Fitting an antibody to a MmcQ/YjbR family protein

Look first at a lysine on one of the target's helices, where a light-chain phenylalanine leans against it and the CDR-L3 loop meets it with hydrogen bonds. The target is a MmcQ/YjbR family DNA-binding protein from Weissella, and our binder is an antibody Fv. Every structure and effect here comes from computational prediction rather than measurement.

The target: MSSDELMILVEDTIKAKLVYPFNAGNMHSKIIYHVYENERNDKMIAMVYEVKNKVYINLKLTPEHVDQVVEIAGVSRGFHMSKRHWVTIDINNTDVSQAELVKMLHESERLIANF

The starting design: VH: EVKLEESGGGLVQPGGSMKLSCAASGFDYKAGQLDWVRQSPEKGLEWVAEIWSTRVIVAIHYAESVKGRFTVSRDDSKSSVYLQMNSLRAEDTGIYYCSGIVFEYWGQGTLVTVSA VL: QVVLTQSPGIMSASPGEKVTITCSASSSVHFFYWFQQKPGTSPKLWIYSARNLESGVPARFRGSGSGTSYSLTISRMEAEDAATYYCQQSGNPPLTFGGGTKLEIK

In silico complex, binder last:
Amino acid sequence: MSSDELMILVEDTIKAKLVYPFNAGNMHSKIIYHVYENERNDKMIAMVYEVKNKVYINLKLTPEHVDQVVEIAGVSRGFHMSKRHWVTIDINNTDVSQAELVKMLHESERLIANF
Amino acid sequence: EVKLEESGGGLVQPGGSMKLSCAASGFDYKAGQLDWVRQSPEKGLEWVAEIWSTRVIVAIHYAESVKGRFTVSRDDSKSSVYLQMNSLRAEDTGIYYCSGIVFEYWGQGTLVTVSA
Amino acid sequence: QVVLTQSPGIMSASPGEKVTITCSASSSVHFFYWFQQKPGTSPKLWIYSARNLESGVPARFRGSGSGTSYSLTISRMEAEDAATYYCQQSGNPPLTFGGGTKLEIK
């Protein structure tokens, strides 16, 4: 799954706006961060990025769910985010199935909508 | 608001066939992210099938008890999902629900009775 | 396939009593849900991701657990809480439900 395909999956799964807070204006990041925000409160639901030919997605989960899913191969605690509430998934090197990824996307969307 | 409505249930003889429909209304996203779940006094709630489709992936899975006999399909133009049930058995008797968006939405159910 | 075993199958509680319903999994699960169902109605998602109350669920409900052991707790039983409660794991197919716990008001 390419980063473009993952972006299409996210856009088909959740209601969000795509923004580039780390790649706009005077930001000098070499990595393109595709940030999906809740349309009403502007909070991040998901972030898609590629580093050294690996495609990653960051998602918000409940702290208990984070503790459970980090046991799955290819899932780690969130990069530069609350390690209690966020996970990073190496999407092409994980035991997370596509159906499970969709469930995580819906959870992140719901948590952010209720924030 | 999303609403789901099942239809097509009724009385059928063992070995017969029946097609259930799940009509979705109030959709904010693409149709076809649905599960079929059935309920009987003997088995309680039992997951039957899922159909999940985006522009990049398709996930269709069946419970082992219905594999080869049941087929899920969708018609996006009608915002509907279908469950084709063949070779029906007495143990397939129950109320059939469609449920969507990771079980957030449930229809009212449609009764299927498989009896001689 | 993951087998979910709920306990008890049936129980009664007086108003104000603490209620605990348990669900045991045959192997570790990573996606776990609770549903409430009243007679003549469809199941309702009640608790998602083991701990999170669905919108509209009273704060007296609590979910807990991880791995193979989960519970639903009502801090103070109310008459409207009388229902059947189902646990569910929603990881990789096949998705499975527990047998249910019927909670009655005394």

H: and L: mark heavy- and light-chain residues, numbered sequentially along each chain, and target residues carry no prefix. Each mutant is made from, and compared with, the working design, meaning the best so far.

We begin with H:R55->Y and L:G91->E, which bring a large loss of predicted affinity. Originally the CDR-H2 arginine lies against I8 and forms a salt bridge with D12, while the CDR-L3 glycine has a backbone hydrogen bond with K103. The mutant cannot be placed reliably, so we can only suspect that these contacts are missed.

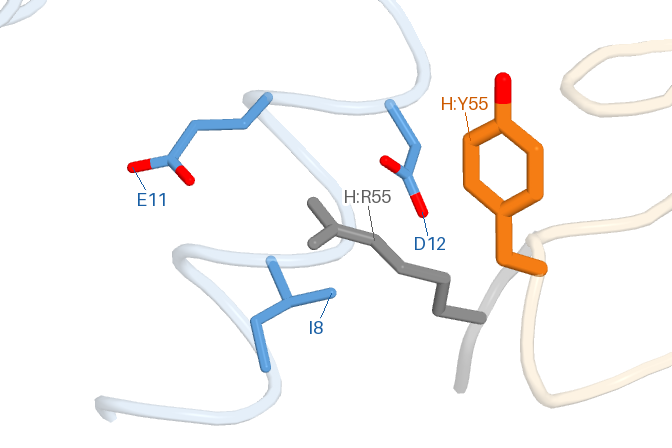
H:R55->Y, laid onto the earlier pose near I8, E11 and D12, with the old side chain gray, the new orange and target residues blue. Only one of the repeated predictions is pictured each time, with dashes for its possible hydrogen bonds; only those that persist from model to model count as bonds in the text.

Predicted binding after H:W52->V and L:H30->Y is much weaker. The CDR-H2 tryptophan covers L9 and V102, and the CDR-L1 histidine meets H65, Q68 and I72. Again no trustworthy arrangement emerges, and either substitution could be responsible.

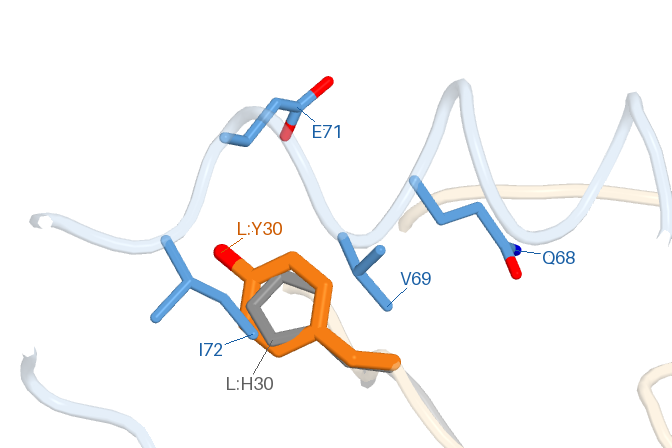
L:H30->Y beside Q68, V69, E71 and I72.

There is reason to expect that L:A50->K with L:S90->D makes binding far weaker. The CDR-L2 alanine has no lasting contact, while the CDR-L3 serine shares a backbone hydrogen bond with K103. An acid near that lysine sounds attractive, but the mutant's placement is too uncertain to explain the loss.

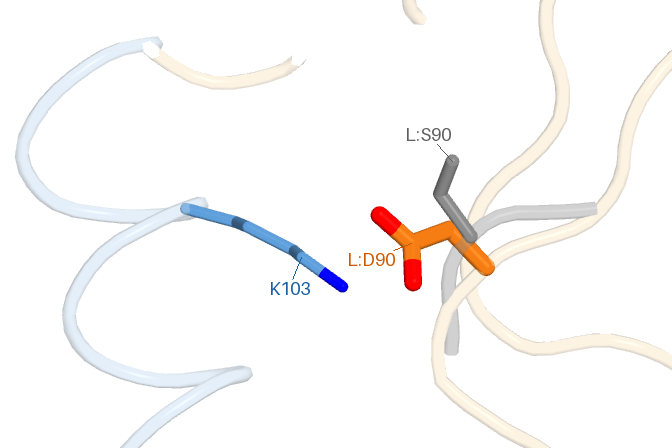
L:S90->D, laid onto the earlier pose beside K103.

The modelled effect of H:Y29->E and L:Y48->W on binding is favorable, and both are carried forward. The framework tyrosine rests on R110 alone, whereas tryptophan's broader ring spans E107, R110 and L111. In CDR-H1, position 29 only grazes the target either way, though neighboring H:K30 gains a salt bridge with E109. Wider packing is a plausible cause, but this pair cannot establish it.

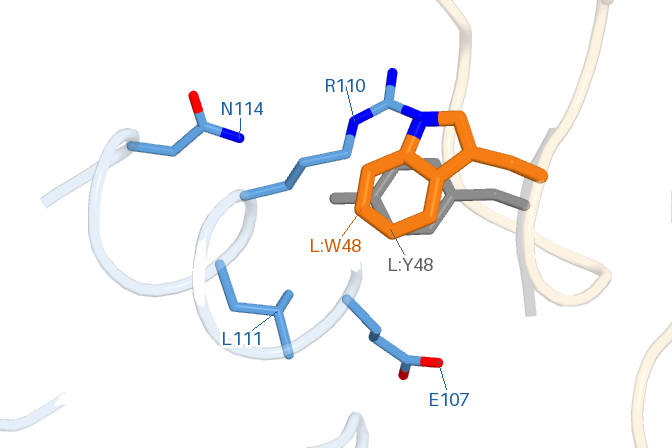
L:Y48->W among E107, R110, L111 and N114.

With H:V102->T and L:H30->R, we likely have a better binder, by prediction, and it becomes the working design. The arginine keeps the histidine's contacts with H65 and I72 and reaches E100 to form a salt bridge. The CDR-H3 threonine stays against K103 but leaves H106, while H:T54 loses L9 and L:S90 loses its bond to K103. The new charge pair may outweigh those losses, although the threonine could contribute too.

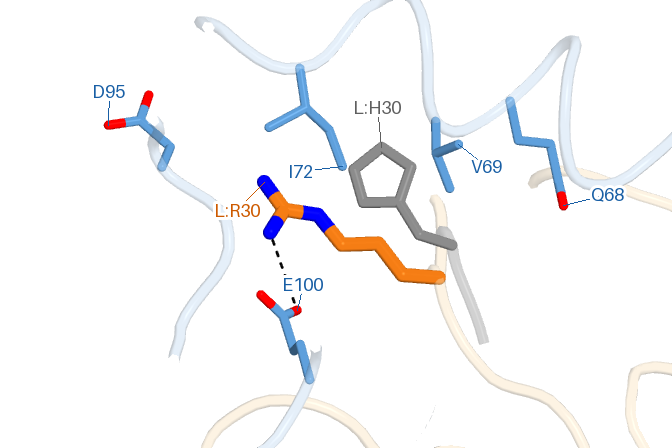
L:H30->R with Q68, V69, I72, D95 and E100.

Grafting L:W48->Y onto the working design greatly loosens its predicted grip. Tyrosine keeps R110 and finds a hydrogen bond to N114, but gives up E107 and L111. Because this reversal comes alone, it shows that the tryptophan matters, probably by covering more of the helix. The tryptophan stays.

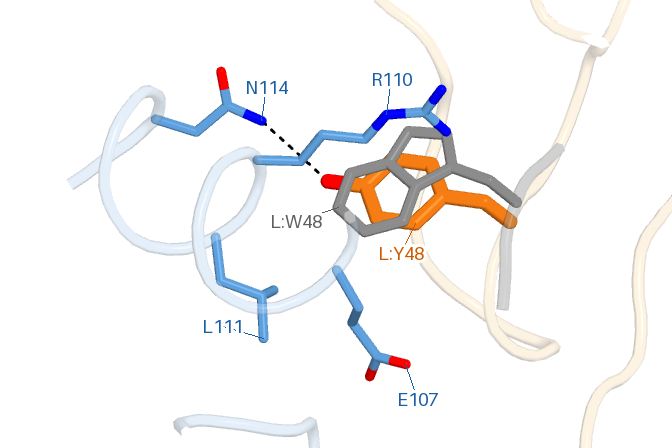
L:W48->Y among E107, R110, L111 and N114.

The mutant carrying H:T102->Q and L:R51->K shows a loss of predicted affinity. Glutamine adds packing against H106, and the CDR-L2 lysine preserves the salt bridge with E64, so the local contacts do not explain it. Farther off, H:K30 trades its bridge with E109 for contact with D12.

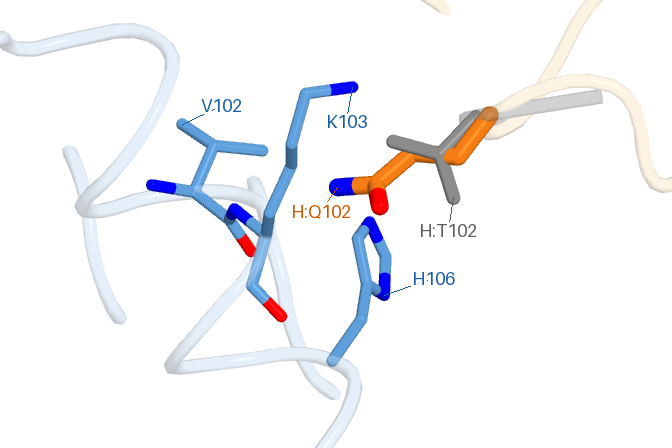
H:T102->Q near V102, K103 and H106.

Computed binding after H:W52->L is stronger, so we keep the leucine. The tryptophan by now sits on A99 and V102, and leucine takes Q98 and V102. Nearby, H:E50 gains a salt bridge with K103, and H:T54 settles against L9 and D12. The smaller side chain may let CDR-H2 seat better, even though the links from H:K30 to E109, L:E54 to R110 and L:Y70 to Q68 disappear.

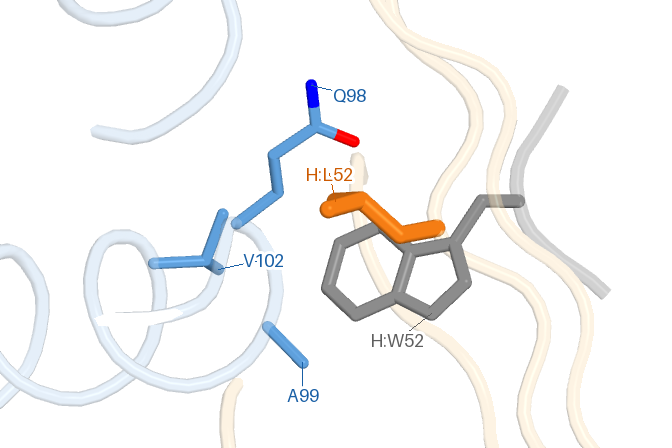
H:W52->L against Q98, A99 and V102.

We can expect H:R55->S with L:G91->S to make binding much weaker. The heavy-chain serine retains the backbone hydrogen bond with D12 but loses the arginine's salt bridge and packing. The light-chain serine loses glycine's bond to K103 and merely brushes E100. The H:E50 bridge and CDR-H3's backbone bonds to R110 go too, suggesting a disturbance across the interface.

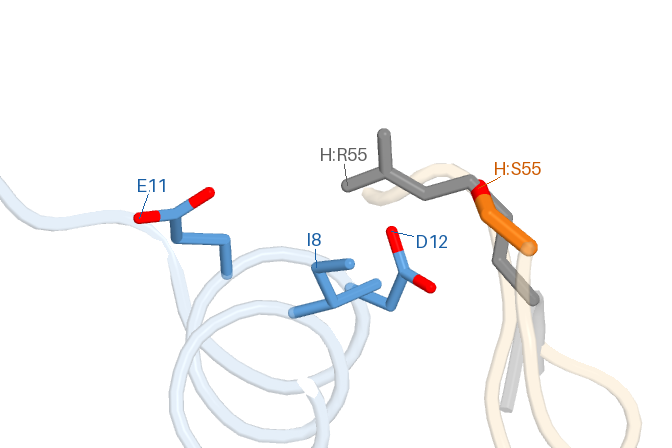
H:R55->S near I8, E11 and D12.

The predicted effect of H:E50->T and L:S49->A on binding is detrimental. Threonine in CDR-H2 cannot keep the salt bridge with K103, and alanine in CDR-L2 lacks a hydroxyl to bond with E107. CDR-H3 also sheds hydrogen bonds to H106 and R110, and a restored bridge from L:E54 to R110 apparently fails to compensate.

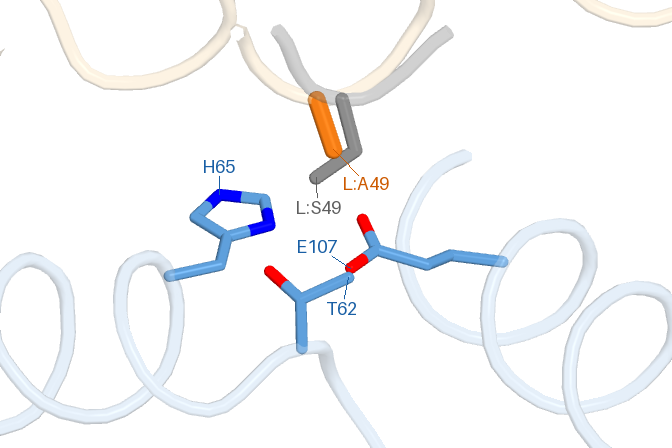
L:S49->A beside T62, H65 and E107.

H:E29->Y in the binder is predicted to be about on par with the working design, so glutamate remains. Neither side chain holds a stable contact, which fits the idea that the earlier gain belongs mainly to L:W48.

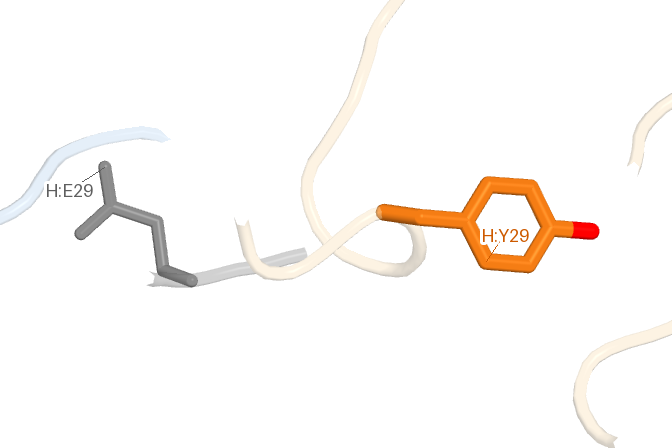
H:E29->Y, with the old binder laid onto the new pose and no target residue close enough to draw.

Grafting H:A31->V and L:E54->A onto the working design improves its modelled grip, and both are adopted. These positions, in CDR-H1 and CDR-L2, have no persistent contact with the target before or after, so the contacts leave this gain unexplained.

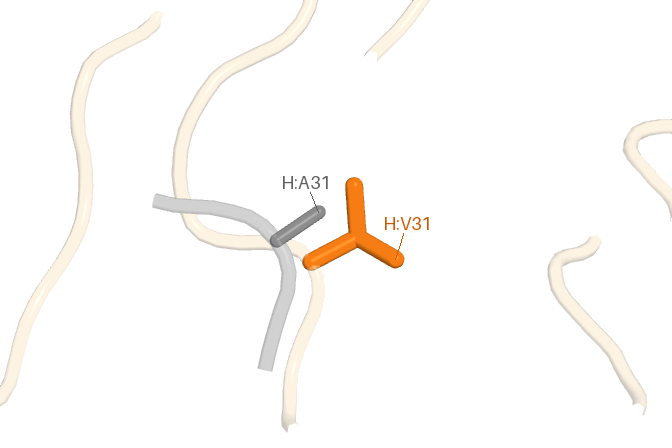
H:A31->V, with no target residue close enough to draw.

The mutant with H:L52->I and L:P93->N gives rough parity in predicted affinity and is not adopted. Isoleucine holds V102 and exchanges Q98 for A99. In CDR-L3, the proline's faint touch on A99 vanishes, and L:G91 and L:N92 lose contacts while L:S90 comes against K103, with little apparent net cost.

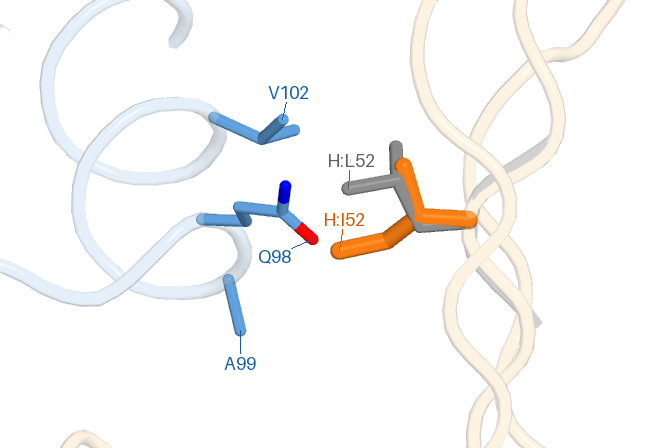
H:L52->I against Q98, A99 and V102.

Binding after H:G32->D and H:E104->D is computed to be weaker. The CDR-H1 aspartate gains contact with T13 and a hydrogen bond to H106, and the shortened CDR-H3 acid still pairs with R110. However, H:Q33 comes off V102. Perhaps replacing glycine strains the loop, but the contacts offer no clear answer.

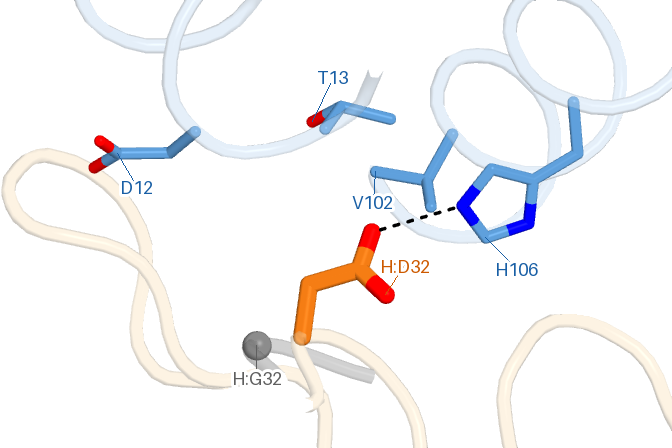
H:G32->D near D12, T13, V102 and H106.

There is reason to expect that L:R30->E with L:F31->Y makes binding far weaker. Glutamate puts a negative charge beside E100, where arginine supplies a salt bridge. Tyrosine keeps H65 and K103 but loses the phenylalanine's packing with E100 and M104, and L:S49 lets go of E107. Both repulsion and a poorly accommodated hydroxyl could hurt.

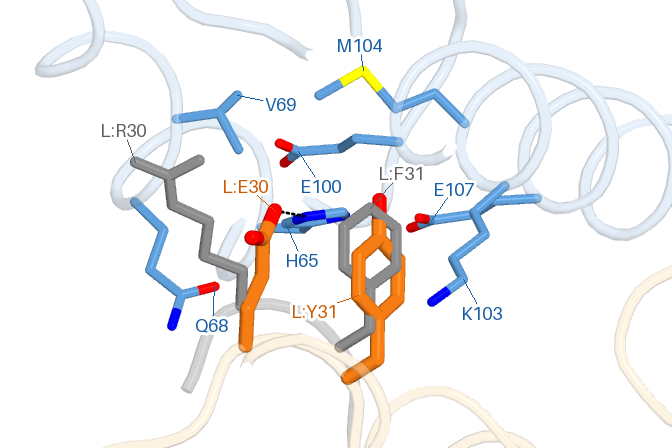
L:R30->E and L:F31->Y among H65, Q68, E100, K103, M104 and E107.

The modelled effect of H:V56->D and L:R30->I on binding is detrimental. The CDR-H2 valine lies across E5, I8 and L9, whereas aspartate hardly reaches I8, plausibly because an acid suits neither the hydrophobic pair nor the glutamate. Isoleucine stays with H65 but gives up I72 and the E100 salt bridge. Either change could account for the decline.

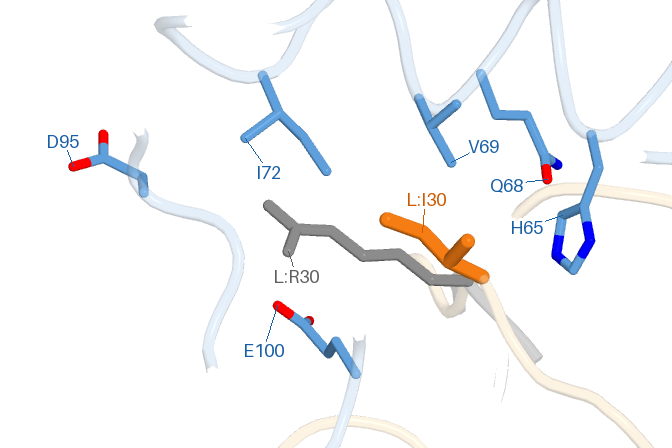
L:R30->I near H65, Q68, I72 and E100.

The best design overall carries H:Y29->E, H:A31->V, H:W52->L, H:V102->T, L:H30->R, L:Y48->W and L:E54->A. It is predicted to bind far better than the starting design, and its interface is modelled with confidence.

Its sequence: VH: EVKLEESGGGLVQPGGSMKLSCAASGFDEKVGQLDWVRQSPEKGLEWVAEILSTRVIVAIHYAESVKGRFTVSRDDSKSSVYLQMNSLRAEDTGIYYCSGITFEYWGQGTLVTVSA VL: QVVLTQSPGIMSASPGEKVTITCSASSSVRFFYWFQQKPGTSPKLWIWSARNLASGVPARFRGSGSGTSYSLTISRMEAEDAATYYCQQSGNPPLTFGGGTKLEIK

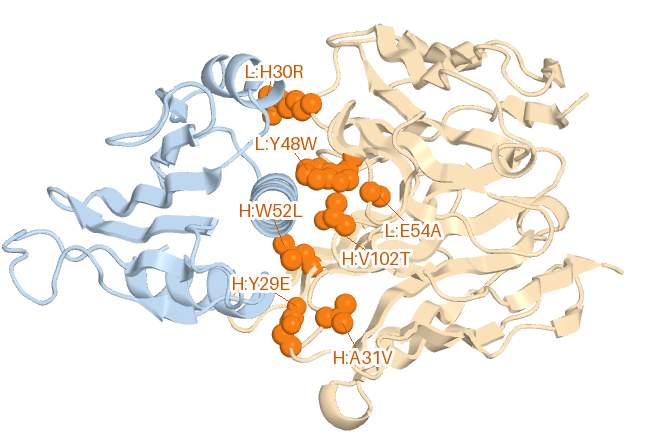
The whole final complex, with the target pale blue, the binder pale orange and side chains that differ from the start as orange spheres.

So what does this target want? Most clearly, the predictions favor hydrophobic side chains sized to their patch. At L:48, that means a broad tryptophan across E107, R110 and L111. At H:52, against V102, leucine does better than tryptophan, and isoleucine appears to be tolerated.

They also favor complementary charges, although this evidence comes from paired substitutions: H:R55 facing E11 and D12, L:R30 facing E100, and H:E50 facing K103. The preferred designs keep nonpolar L:F31 against M104 and H:V56 against I8 and L9, along with a hydroxyl at L:49 for E107 and glycine at L:91 beside K103. What the predictions suggest avoiding is an acid beside E100 or on the I8 and L9 patch, the removal of those charge partners, and the exchange of broad packing for an extra hydrogen bond.